# How a helical minibinder meets D-alanyl-D-alanine carboxypeptidase

The starting design is a 94-residue minibinder that rests against D-alanyl-D-alanine carboxypeptidase, with its second helix across the middle of the site and its first and third helices covering the flanks. All the structures and binding effects here come from computation rather than experiment, so they may be mistaken.

Target sequence: MRQWDQRSLKNLQGIHPELRRVMDRALQDSPFPFIITEGLRTIERQRELVRIGASKTLNSRHLTGHAVDLVPFVDIDKDGKVESEEMYAWPLYHRLAPAIKAAAQSENVPIVWGGDWRFKDGPHWELSWKAYPA

Starting binder sequence: SLEGFVRALKSILREAEENAESEDEGMGFYLHFQMAKQASGEPEVGVDLDEVERLAKRMKKAKPREQIRLLMEFLRRLIAKLSPRLEEERRRRQ

Binder helix 1 follows the target from Val82 to Trp90, a stretch that is mostly loop. Helix 2 runs from the target's Trp90 and its Lys120 to Pro123 loop, past the acidic Asp69 and Asp121, to Arg45 and Ile52. Helix 3 lies against the target helix that carries Glu48, Arg51 and Ile52.

Each variant makes one change to the parent sequence, meaning the best design up to that point, and is compared with it.

## Helices 1 and 2 along the target's loops

The predicted effect of Ser11Gln on binding is a large reduction. In helix 1, the binder's Ser11 tucks against target Glu85 and hydrogen bonds to the backbone of Met87 and Tyr88. With glutamine there, the binder cannot be placed reliably on the target. Glutamine can also form hydrogen bonds, but it is probably too long to make them so close to the loop.

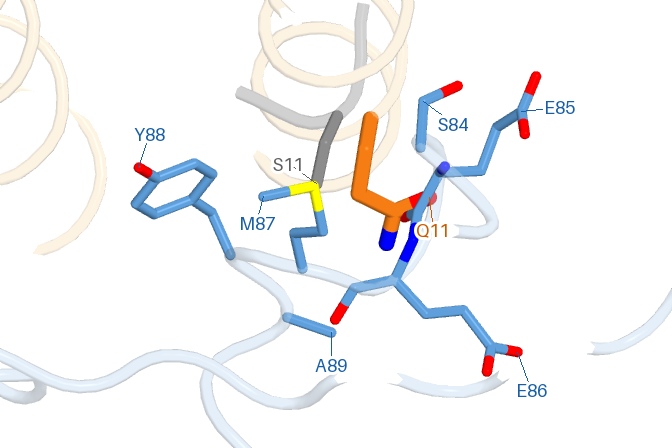
Ser11Gln laid onto the parent's pose, with the old side chain in gray, the new one in orange and target residues Ser84 to Ala89 in blue. Throughout, dashed lines are the polar contacts of just the one model drawn; the text counts only contacts that most of the models share.

When introduced into this binder, Tyr30Gln is expected to impair binding severely. The binder's Tyr30, in helix 2, nestles among target Trp90, Lys120, Asp121 and Pro123, and no convincing complex emerges without it. A broad aromatic ring suits the surfaces of tryptophan and proline, which a slim, polar glutamine likely cannot cover.

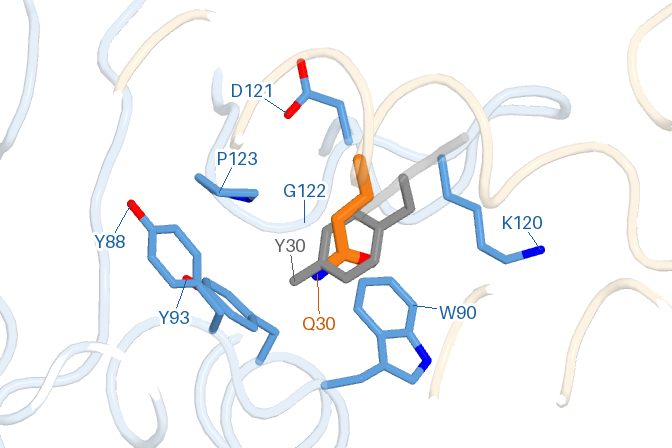
Tyr30Gln beside target Tyr88, Trp90, Tyr93 and the loop from Lys120 to Pro123.

If the binder undergoes Phe33Tyr, its complex is predicted to form about as readily. Either ring at this helix 2 position leans on target Gly53 and Ala54, so the added hydroxyl seems to offer little. Elsewhere, binder Tyr30 gains a hydrogen bond to the target's Tyr88 backbone, while binder Glu15 stops packing against Trp90 and binder Ser40 loses its hydrogen bond to Glu48. The change is not kept.

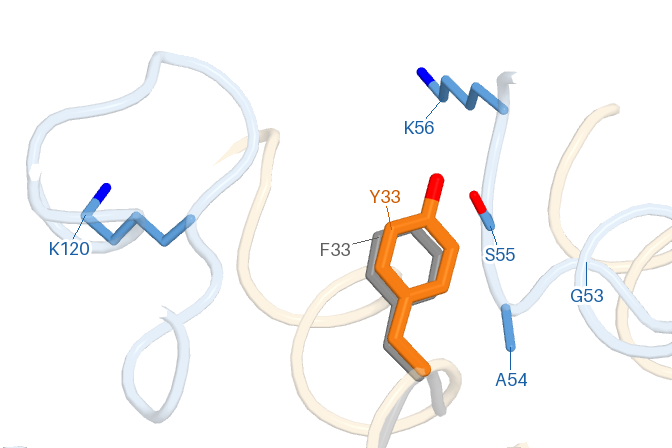
Phe33Tyr with target Gly53 to Lys56 and Lys120.

The Glu15Val variant probably binds about as strongly, according to the prediction. In helix 1, the binder's Glu15 lies against target Ala89 and Trp90 and hydrogen bonds to the Trp90 backbone, whereas valine touches Tyr88. Binder Tyr30 again gains its bond to the Tyr88 backbone, but binder Asp24 loses its salt bridge to target Lys120, and binder Ser40 its bond to Glu48. The gains may offset the losses, and the parent sequence keeps glutamate.

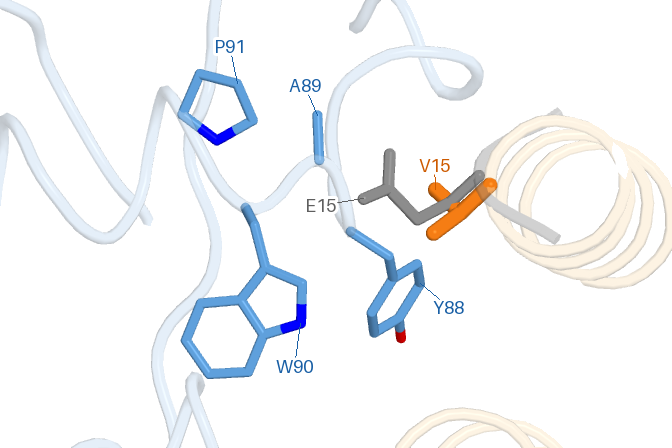
Glu15Val next to target Tyr88, Ala89, Trp90 and Pro91.

Judged against the parent sequence, the computed effect of Ala36Leu is a steep drop in binding. The binder's Ala36 sits where helix 2 passes target Ile52 and Ala54, and the leucine version has no dependable bound arrangement. There appears to be room for a methyl group and little more, so a larger hydrophobic side chain may hold the surfaces apart.

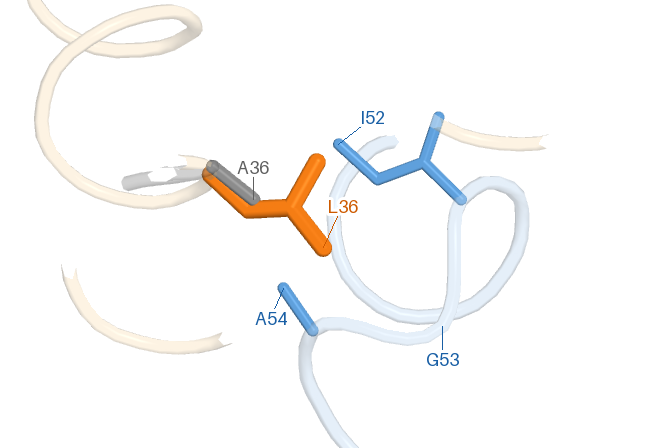
Ala36Leu facing target Ile52, Gly53 and Ala54.

Placed in this binder, Ser11Arg impairs predicted binding. Arginine lies against target Tyr88 but gives up serine's backbone hydrogen bonds and its contact with Glu85. Binder Phe29 picks up target Phe119, yet binder Glu15 loses its packing with Trp90, and binder Gln34 and Lys37 lose hydrogen bonds to target Asp121 and Arg45, respectively. Together with the glutamine result, this suggests that position 11 needs a short side chain.

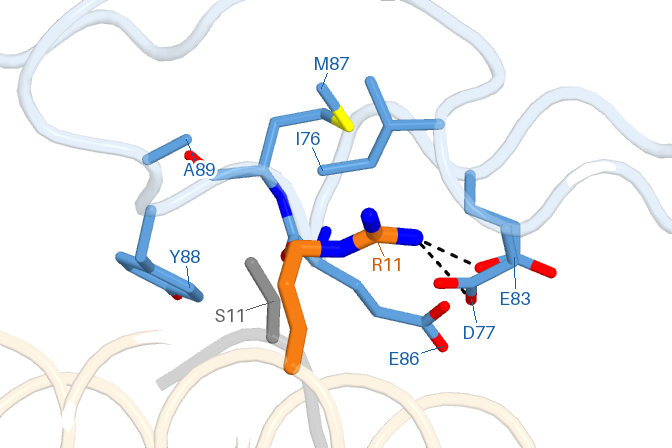
Ser11Arg among target Ile76, Asp77, Glu83 and Glu86 to Ala89.

With Gly26Ala, the complex is expected to form far less readily. The binder's Gly26, early in helix 2, has no lasting contact with the target, yet the alanine variant finds no well-defined place to bind. The contacts do not explain this. One possibility is that the extra methyl group disturbs the binder's own packing.

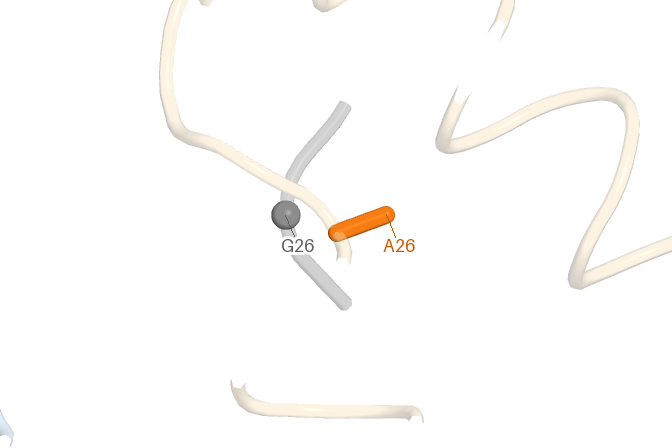
Gly26Ala, with no target residue near enough to be drawn.

The Glu15Lys variant is predicted to bind less strongly. Lysine keeps none of glutamate's contacts with target Ala89 and Trp90, and the binder shifts. Binder Ser11 loses its hold on the loop, while binder Arg7 forms a salt bridge with target Glu85, and binder Tyr30 and Phe33 meet target Phe119 and Asp121, respectively. Since valine is tolerated at position 15, losing the negative charge is unlikely to be the whole cause. A long, positive side chain may simply suit this spot poorly.

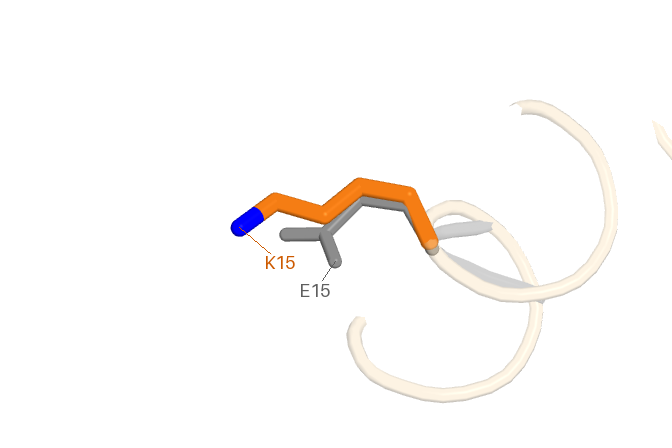
Glu15Lys, with the parent binder laid onto the new pose and no target residue within drawing range.

## Around the target's Glu48 and Ile52

The modelled effect of Leu49Glu is a large reduction in binding. In helix 3, the binder's Leu49 rests on target Glu48 and Ile52, and replacing it leaves the binder's position uncertain. Glutamate would take away hydrophobic cover from Ile52 and bring a negative charge close to Glu48, either of which could be costly.

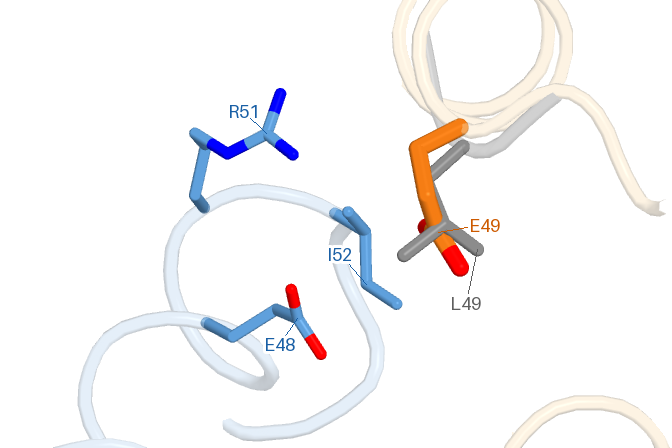
Leu49Glu laid onto the parent's pose, beside target Glu48, Arg51 and Ile52.

Introducing Ser40Met is predicted to impair binding sharply. The binder's Ser40, in helix 2, hydrogen bonds to target Arg45 and Glu48, while the methionine variant yields no trustworthy complex. Methionine lacks the hydroxyl and needs much more room, and this change cannot tell those two effects apart.

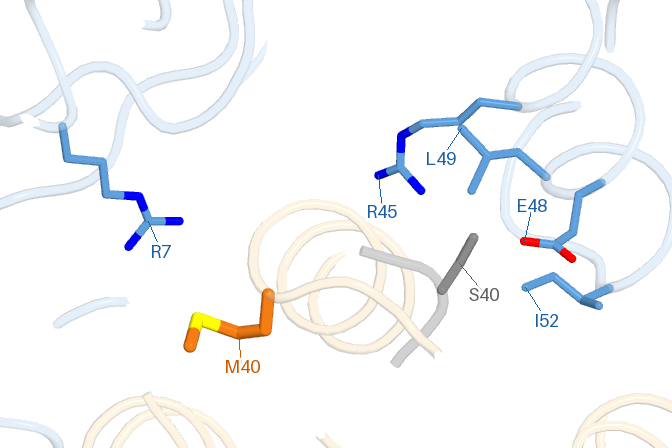
Ser40Met laid onto the parent's pose, near target Arg45, Glu48, Leu49 and Ile52.

If the binder takes on Leu49Ser, its complex is computed to form far less readily. Again, removing the leucine that covers target Glu48 and Ile52 leaves no clear binding arrangement. Serine is uncharged, so repulsion cannot account for both results at this position. Lost hydrophobic packing, against the target or within the binder, is the likelier common cause.

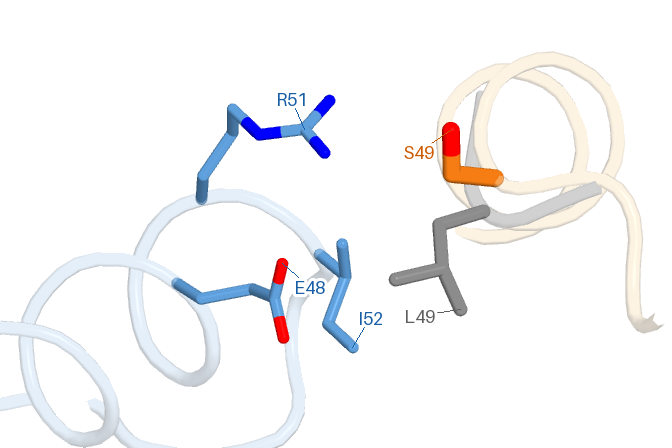
Leu49Ser laid onto the parent's pose, with target Glu48, Arg51 and Ile52.

## Across the middle, from the target's Ala54 to Tyr88

The Phe33Val variant is predicted to bind far more strongly, and it becomes the parent sequence. Where phenylalanine spans target Gly53 and Ala54, valine touches only Ala54. Binder Ala36 also loses contact with Ala54, and binder Ser40 loses its hydrogen bond to target Glu48, so the contacts alone do not account for the gain. Given that tyrosine performs like phenylalanine, a plausible reading is that either ring is too bulky for helix 2 to settle comfortably against this loop.

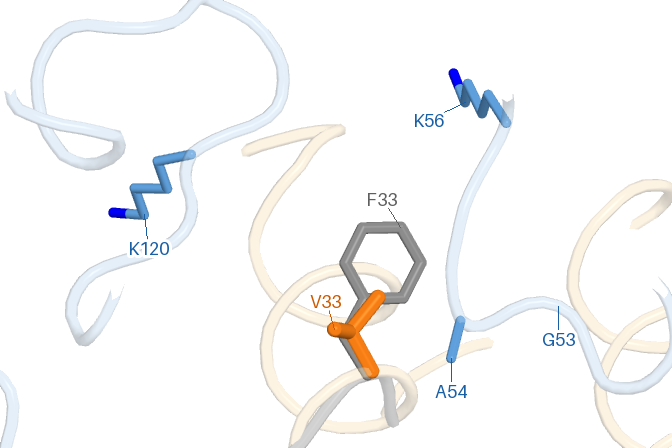
Phe33Val with target Gly53, Ala54, Lys56 and Lys120.

Against this new parent sequence, the predicted effect of Gln38Leu on binding is an improvement, and it is carried forward with Phe33Val. The binder's Gln38, in helix 2, hydrogen bonds to target Tyr88, whereas leucine makes no persistent target contact. That bond appears dispensable, though its loss does not explain the benefit. Leucine may steady the helix, or be easier than a polar amide to shield from water beside an aromatic ring.

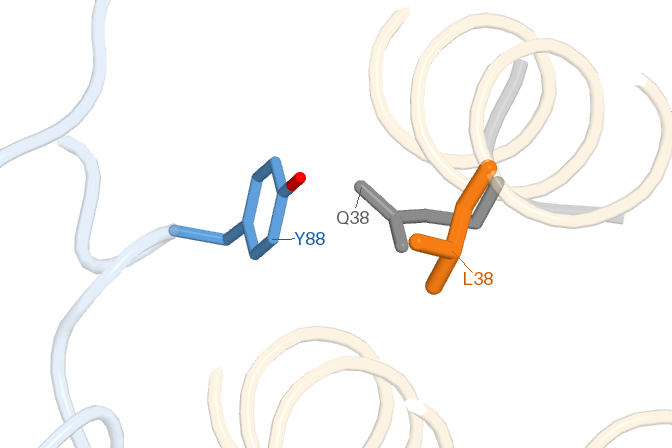
Gln38Leu and target Tyr88.

When introduced into this binder, Ile12Val has almost no effect on predicted binding. Both side chains reach from helix 1 to target Tyr88, so the extra carbon of isoleucine seems unimportant. In the variant, binder Leu38 also meets Tyr88 and binder Phe29 meets target Lys56, without a clear benefit. Isoleucine stays.

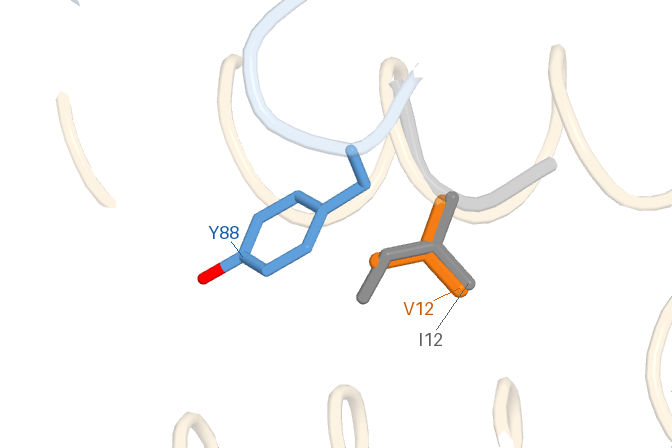
Ile12Val beside target Tyr88.

If the binder undergoes Lys37Glu, its complex is expected to form less readily. The binder's Lys37, in helix 2, forms salt bridges with target Asp69 and Asp121, despite lying near the positive Arg41. Glutamate keeps the backbone hydrogen bond to target Arg45, and binder Phe29 gains contact with Lys56, but the new negative charge faces target Glu38, Asp69 and Asp121. Trading attraction for repulsion in this acidic patch is the likely cost, and lysine is retained.

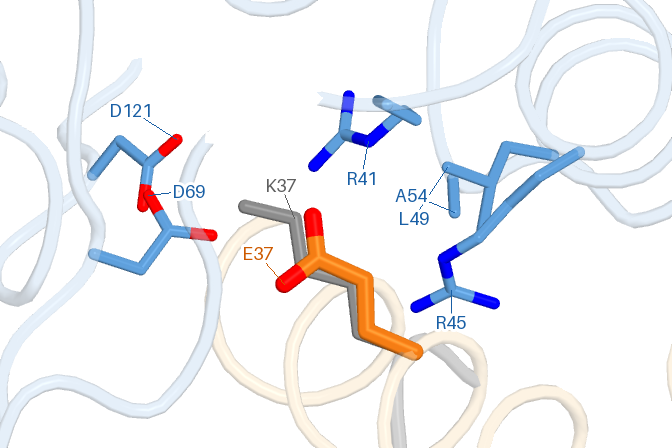
Lys37Glu among target Arg41, Arg45, Asp69 and Asp121.

The His32Tyr variant probably binds about as strongly, going by the modelled complex. In the parent sequence, His32 of helix 2 hydrogen bonds to the backbone of target Ile52, and tyrosine does the same. Either polar ring seems able to fill the role, so histidine remains.

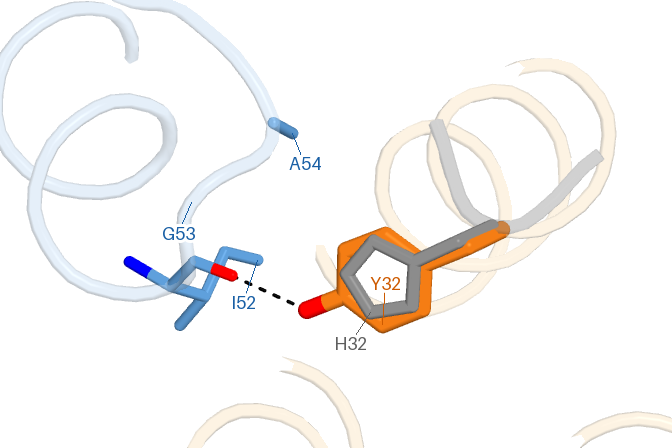
His32Tyr next to target Ile52, Gly53 and Ala54.

## The interface as a whole

The best design overall is Phe33Val/Gln38Leu. It is predicted to bind far better than the starting design, and its interface is modelled with confidence.

Final binder sequence: SLEGFVRALKSILREAEENAESEDEGMGFYLHVQMAKLASGEPEVGVDLDEVERLAKRMKKAKPREQIRLLMEFLRRLIAKLSPRLEEERRRRQ

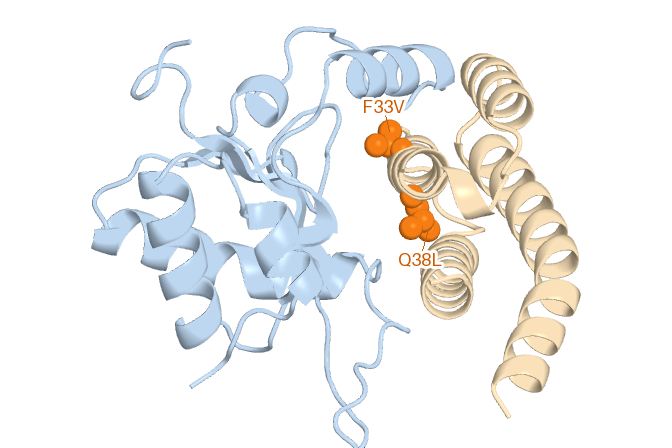
The final complex, with the target in pale blue, the binder in pale orange and the Phe33Val/Gln38Leu side chains as orange spheres.

The predictions favor a binder anchored by an aromatic Tyr30 against the target's Trp90 and Pro123, a hydrophobic Leu49 against its Ile52, and a positive Lys37 facing its Asp69 and Asp121. Binder Gln34, Asp24, Asp50 and Glu53 add polar links to target Asp121, Lys120 and Arg51, although no variant changes these positions.

Where the surfaces come close, the predictions favor compact binder side chains: Ser11 to bond with the target's loop backbone, Ser40 to bond with its Arg45, Ala36 beside its Ile52, and valine in place of a ring at position 33. They also prefer glycine to alanine at binder position 26 and leucine to glutamine at 38, while positions 12, 15 and 32 allow some latitude. The changes to avoid, by these predictions, are long side chains at 11, 36 or 40, loss of the ring at 30, a polar residue at 49, lysine at 15 and a negative charge at 37.